The target, a response regulator from Pedobacter: MRKVLIIEDDIDILNVMTTILKDSYHVLPISSPRQWKNDVEEFQPDIAIIDVHLGDEDGINICRELKSNSKTSHIKLVVTSALVIQPERLKEYCDAYLEKPFEIDNFTEIIEDVQLK

The starting binder, a nanobody: QVQLVESGGGLVQAGGSLRLSCAASGYTDGISRMGWYRQAPGKERELVAGIRVRVGETYYADSVKGRFTISRDNAKNTVYLQMNSLKPEDTAVYYCAAKDLAFGGKQYWGQGTQVTVSS

Folding the sequences together gives this model.
Amino acid sequence: MRKVLIIEDDIDILNVMTTILKDSYHVLPISSPRQWKNDVEEFQPDIAIIDVHLGDEDGINICRELKSNSKTSHIKLVVTSALVIQPERLKEYCDAYLEKPFEIDNFTEIIEDVQLK
Amino acid sequence: QVQLVESGGGLVQAGGSLRLSCAASGYTDGISRMGWYRQAPGKERELVAGIRVRVGETYYADSVKGRFTISRDNAKNTVYLQMNSLKPEDTAVYYCAAKDLAFGGKQYWGQGTQVTVSS
């Protein structure tokens, strides 16, 4: 079973994503990015779903760090955001972009497609 | 930056068959779905058949189930629509479509090809 790390500070959204994925994936939901490096090291995710806005932390910076480190660059990255972002700029540091609110079928299909890349 | 090139349309008598082809070129790595839509005069464009390119799942409009078959040639980024037992009501412009779900769900369209089924 593939492993999915979710970093999302909105507890309701985090719970929804976890509920959708838990039957198909081994899911680690975290609501605070404060220890994200340790969380990644201990959990060893195949996929990480990372919200852009995590309080004082920038989720795009987390993506950049994961992509630039040879130990973590294999992790497939899905960026989520409530704000409209130009998707072509995101291709450099993530594998998919998911605008909130999202349709459940689009969410599950994007996660399936990303792991098969 | 995805180009879709359709072929195979034409005039056929009722009960006949046609095979449509759609070749995708350009930046195709992001394509998650490919398929066919059609638009008859005075009607809205409607889904005919589709395929999820990585997992191979197919889906069809009720009006074409059992008569039409979508398939994909993985090596060529090409999808086909085999249309059997054609009826005058299948007369429409058929459009190839491709969708990139990974970055905003952008949809690409071909130019369309006319299918005309005479009685």

The site spanned a helix carrying the target's acidic Glu109, Glu112 and Asp113, a strand at Ala96 and Tyr97, and a patch from Pro87 to Asp95. The binder met these with three arginines, its CDR3 backbone and Phe103, respectively. Numbering is sequential along each chain, with no antibody scheme.

All structures and binding outcomes here were computed rather than measured. Each mutant was compared with the template, the best design up to that point.

## Mutant 1: S32E

The binder's Ser32, in CDR1, grazed target Glu109 and Asp113. For the S32E mutant, predicted affinity fell, and the template stayed. No reliable pose emerged, but a carboxylate beside two acids would plausibly be repelled.

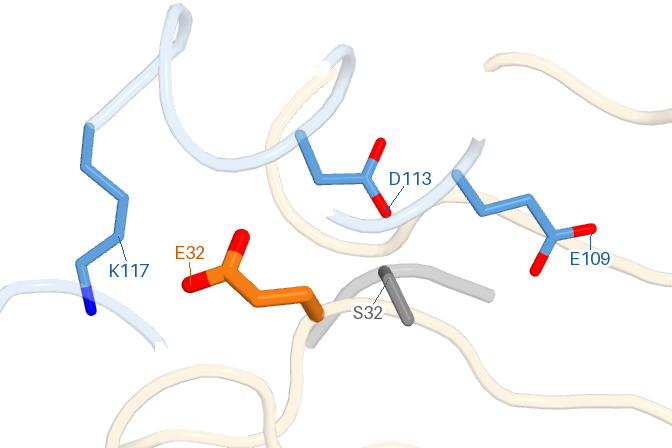
S32E near target Glu109, Asp113 and Lys117, with the old side chain gray, the new one orange and target residues blue. In every panel, a dashed line is a polar contact in that particular model; some don't hold up in repeat predictions, and the text doesn't count them.

## Mutant 2: K99R, A102H, G105E

In CDR3, Lys99 and Gly105 had no lasting contacts, while Ala102 rested on target Ala96 and shared a backbone hydrogen bond with Tyr97. The sequence containing these replacements was predicted to bind more tightly and became the template.

His102 kept alanine's contacts and added hydrogen bonds to target Asp113 and Lys117. Arg99 hydrogen-bonded to target Asn106, which Glu105 brushed. Together, these gains may have outweighed the loss of binder Arg54's salt bridge to Asp113.

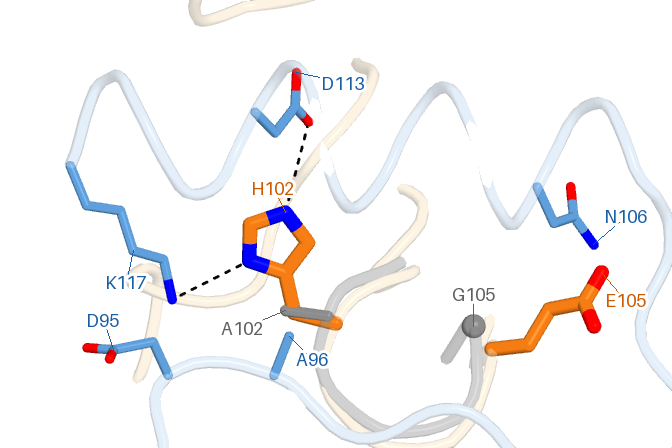
A102H and G105E with target Ala96, Asn106, Asp113 and Lys117.

## Mutant 3: L101I

CDR3's Leu101 lay against target Asn106, Glu109 and Ile110. By prediction, L101I probably left binding about as tight, and it was not kept. Isoleucine covered the same residues. New polar contacts from binder Ser32, Arg54 and Arg99 perhaps balanced salt bridges lost by Arg52.

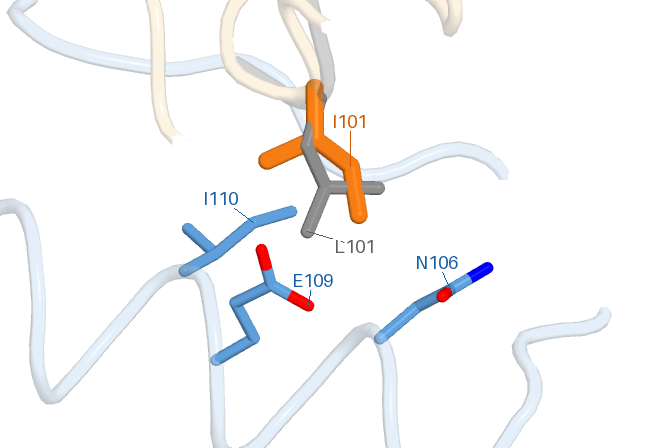
L101I with target Asn106, Glu109 and Ile110.

## Mutant 4: R54W, H102S

CDR2's Arg54 lay along target Asp113, Leu116 and the similarly charged Lys117, while His102 bonded to target Asp113 and Lys117. With both replacements applied, binding was expected to strengthen, making this the template.

Trp54 covered the same residues, probably relieving charge repulsion. Ser102 kept the bonds to target Tyr97 and Lys117 but lost Asp113.

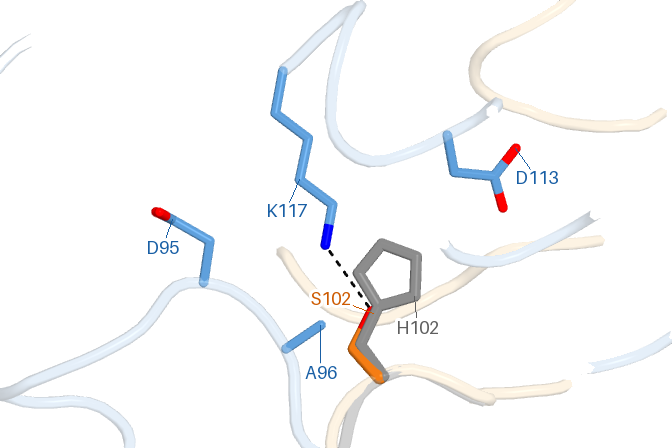
H102S with target Asp95, Ala96, Asp113 and Lys117.

## Mutant 5: D29V, S102D, E105D

Ser102 and the backbone of CDR1's Asp29 hydrogen-bonded to target Lys117, and Glu105 skimmed target Asn106. These replacements kept predicted affinity near the template's baseline and were set aside. Val29 retained the backbone bond, and Asp105 remained peripheral. Asp102 formed a salt bridge with Lys117, without evident net benefit.

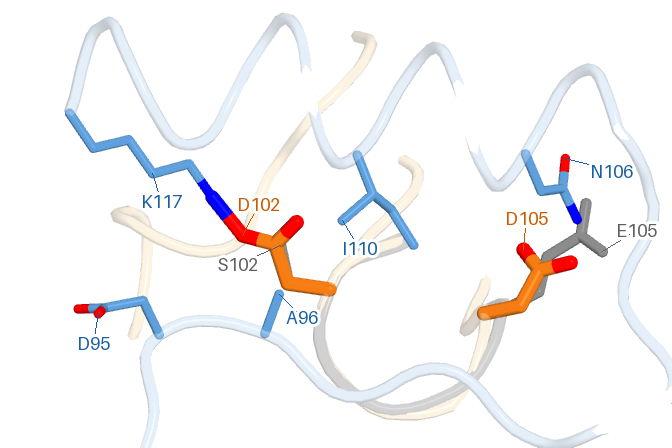
S102D and E105D with target Ala96, Asn106 and Lys117.

## Mutant 6: S102H

Ser102 touched target Ala96 and bonded to Tyr97 and Lys117. With histidine restored, modelled binding was far stronger, and this mutant became the template.

His102 both packed against and hydrogen-bonded to target Asp113 and Lys117, suggesting that its ring spanned a gap serine could not. This design differed from mutant 2 only by R54W, so the tryptophan evidently helped too.

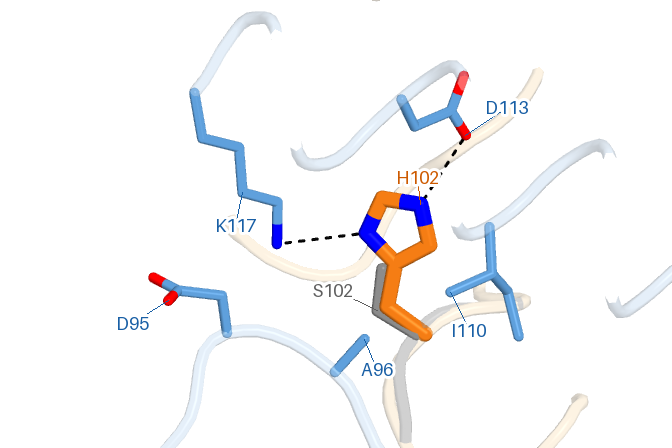
S102H with target Ala96, Asp113 and Lys117.

## Mutant 7: R52W, W54Y

In CDR2, Arg52 leaned on target Glu109 and formed salt bridges with Glu112 and Asp113, while Trp54 covered the helix end. For this mutant, predicted affinity fell sharply, and the template stood. The pose was uncertain. Losing the salt bridges is a likely cause, though the smaller ring at 54 may have contributed.

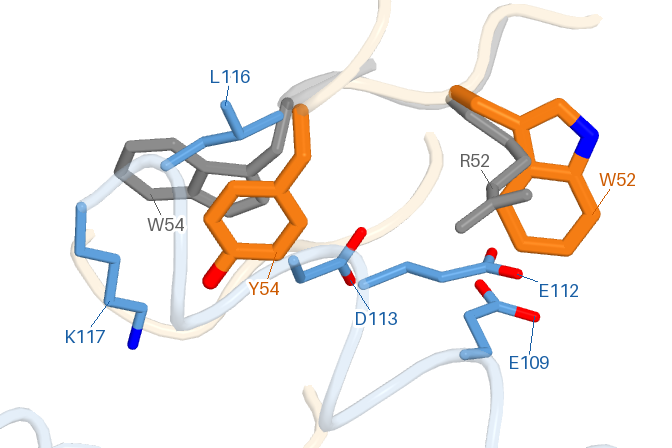
R52W and W54Y laid onto the template's pose, with target Glu109, Glu112, Asp113, Leu116 and Lys117.

## Mutant 8: W54R, V55S, H102S

Trp54 and Val55 both touched target Leu116, and His102 linked target Asp113 and Lys117. The sequence with all three replaced was predicted to bind much more loosely and was dropped. It had no dependable pose. Arg54 and Ser102 had each been tolerated earlier, so their combination, the loss of valine's packing, or both may have been responsible.

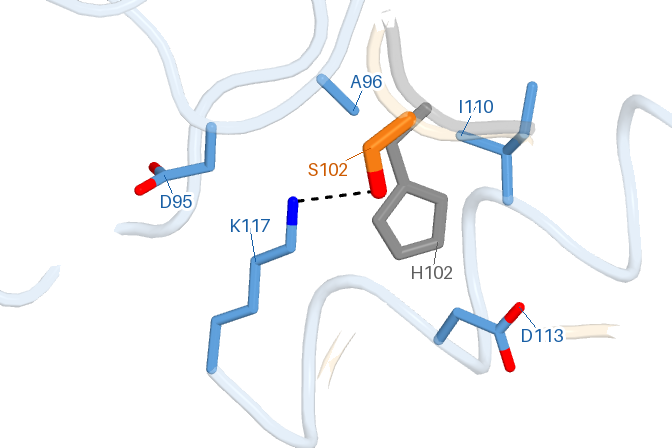
H102S with target Ala96, Ile110, Asp113 and Lys117.

## Mutant 9: F103W

CDR3's Phe103 nestled against target Pro87, Lys91, Cys94, Asp95 and Ala96. As modelled, F103W probably left binding about as tight, so phenylalanine stayed. Tryptophan also reached target Leu90 and Tyr97, but the smaller ring apparently sufficed.

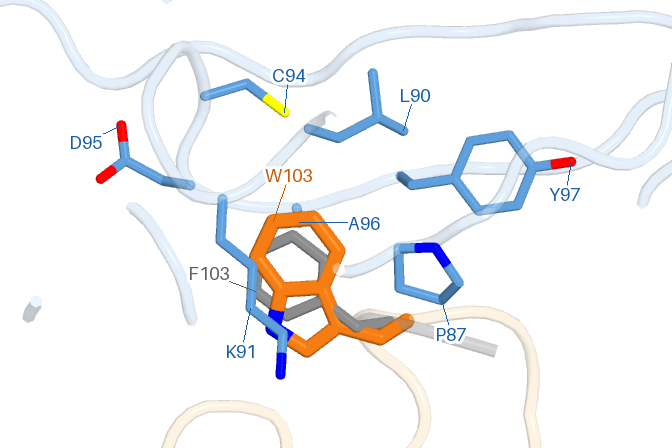
F103W with target Pro87, Leu90, Lys91 and Cys94 through Tyr97.

## Mutant 10: S32R

Ser32 still sat at the fringe of target Glu109 and Asp113. With S32R applied, binding was expected to weaken greatly, and serine was retained.

Arg32 did form a salt bridge with Glu109 and a hydrogen bond with target Asn106, but the pose shifted, moving binder Leu101 off the helix and onto target Ala96, Tyr97 and Lys117. Since both charges fared poorly here, size may have been the problem.

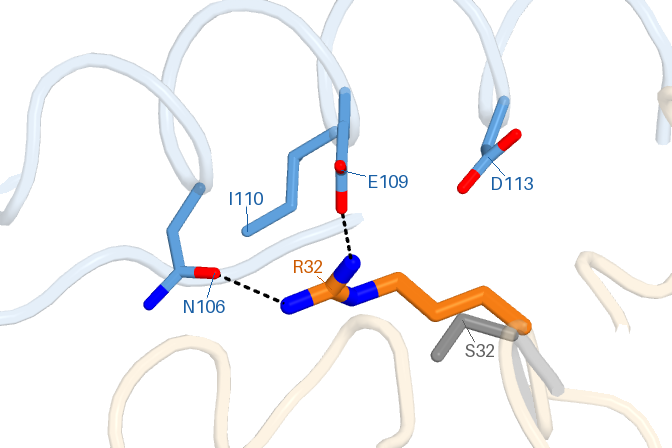
S32R with target Asn106, Glu109, Ile110 and Asp113.

## Mutant 11: Y27D, R52S, F103G

CDR1's Tyr27 grazed target Lys91, Arg52 paired with the acidic helix, and Phe103 covered the target's Pro87 patch. Against the template, these replacements greatly lowered predicted affinity and were discarded.

The binder docked differently, with Asp27 and Gly103 making no stable contact and Ser52 just reaching the target's Val52. Removing salt bridges and aromatic packing together presumably left too little to hold the original pose.

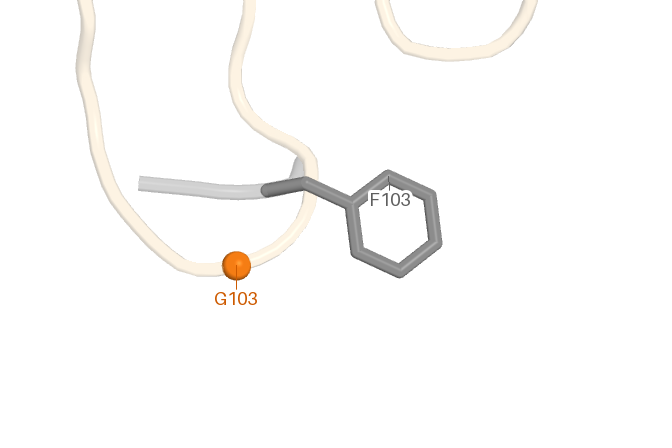
F103G with the old binder laid onto the new pose and no target residue near enough to draw.

## Mutant 12: R33L, L101I

CDR1's Arg33 formed a salt bridge with target Glu109, which Leu101 also touched. This mutant's computed binding was far weaker than that of the template, which remained. No pose could be trusted. Because L101I alone had been about neutral on an earlier template, suspicion falls mainly on the lost arginine.

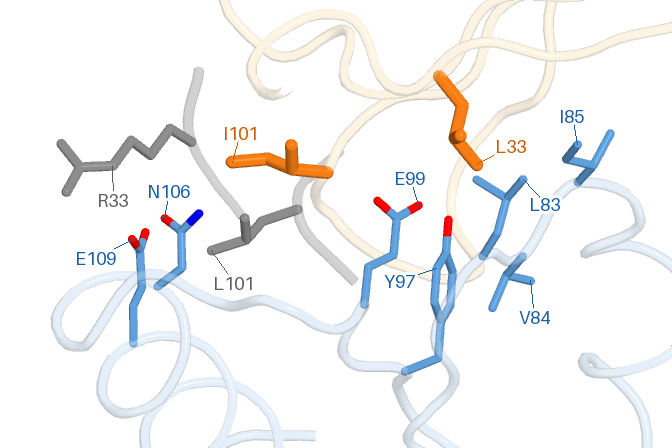
R33L and L101I with target residues including Tyr97, Asn106 and Glu109.

## Mutant 13: L101I, G104P

Leu101 sat on the target helix, and CDR3's Gly104 lightly touched target Pro87. For this pair, predicted affinity dropped steeply, and neither was kept.

The binder moved, placing Ile101 on target Leu28, Asp39 and Glu42, and Pro104 on target Gln35. Proline may have prevented a loop shape that glycine allowed, though it was never tested alone.

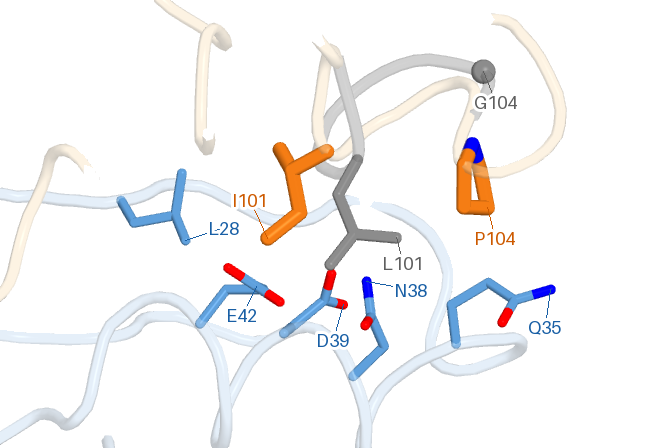
L101I and G104P with the old binder laid onto the new pose, near target Leu28, Gln35, Asp39 and Glu42.

## Mutant 14: D100E

CDR3's Asp100 had no persistent contact with the target. The sequence containing D100E was predicted to bind more tightly and became the template.

Glu100 had none either, but binder Ser32 gained a hydrogen bond and Arg99 a salt bridge, both to target Glu109. The effect seems indirect, and the contacts do not reveal how it arose.

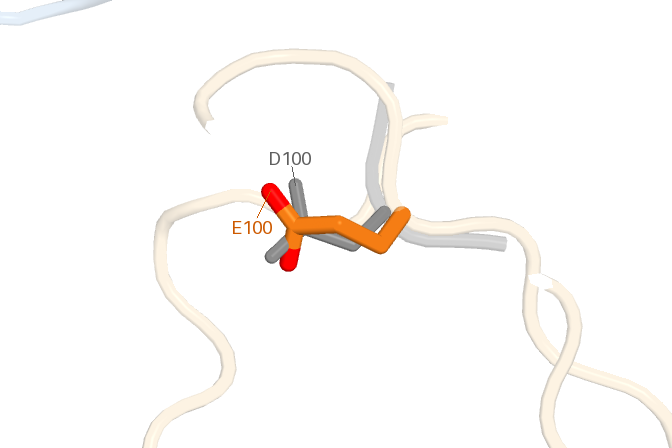
D100E, with no target residue near enough to draw.

## Mutant 15: D29F, R99F, H102S

Asp29's backbone bonded to target Lys117, Arg99 to target Asn106 and Glu109, and His102 to target Tyr97, Asp113 and Lys117. By prediction, replacing them probably left binding much looser, so the template held.

Phe29 preserved the backbone bond, but Phe99 lost contact and Ser102 gave up Asp113. Fewer polar links to the helix likely explain the decline.

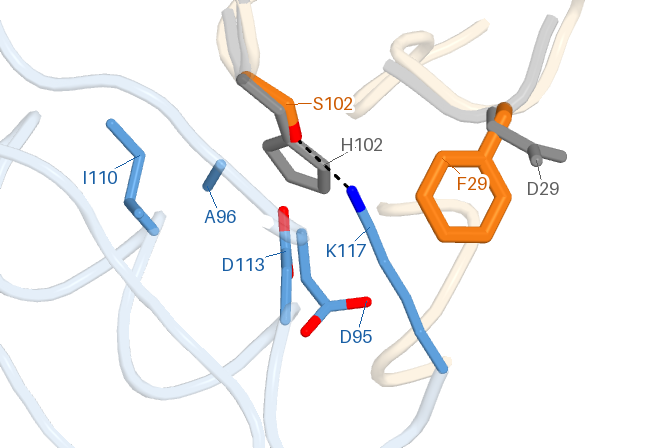
D29F and H102S with target Ala96, Asp113 and Lys117.

## Mutant 16: Y27F, L101W, F103W

Tyr27 now rested on target Lys91, Leu101 on the helix, and Phe103 on its usual patch. With these replacements applied, binding was expected to weaken severely, and they were not adopted. No convincing pose was found. Since F103W had been tolerated alone, crowding at 101 is plausible, although Y27F or the combination could also have mattered.

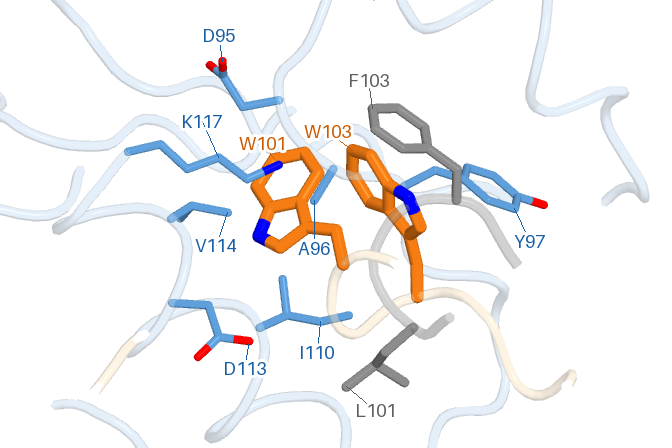
L101W and F103W laid onto the template's pose, with target Ala96, Tyr97, Ile110 and Asp113.

## The resulting design

The best design was mutant 14, carrying R54W, K99R, D100E, A102H and G105E. It had a confidently modelled interface and was predicted to bind far better than the starting nanobody.

Its sequence: QVQLVESGGGLVQAGGSLRLSCAASGYTDGISRMGWYRQAPGKERELVAGIRVWVGETYYADSVKGRFTISRDNAKNTVYLQMNSLKPEDTAVYYCAARELHFGEKQYWGQGTQVTVSS

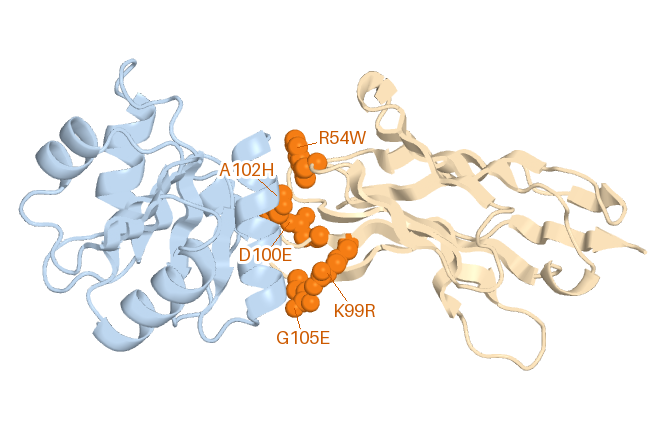
The final complex, with the target pale blue, the binder pale orange and side chains that differ from the start as orange spheres.

The predictions favor arginines at binder positions 33, 52 and 99, facing the acidic helix. They favor tryptophan at 54 beside target Lys117, and histidine at 102, linking target Asp113 and Lys117 while its backbone pairs with Tyr97. Binder position 101 suits a medium aliphatic side chain, 103 an aromatic ring, and 100 glutamate over aspartate.

They argue against long charged side chains in place of the binder's Ser32. Less certainly, since these replacements came in groups, they also discourage removing the arginines or the ring at 103, adding bulk at 101, and putting proline at 104.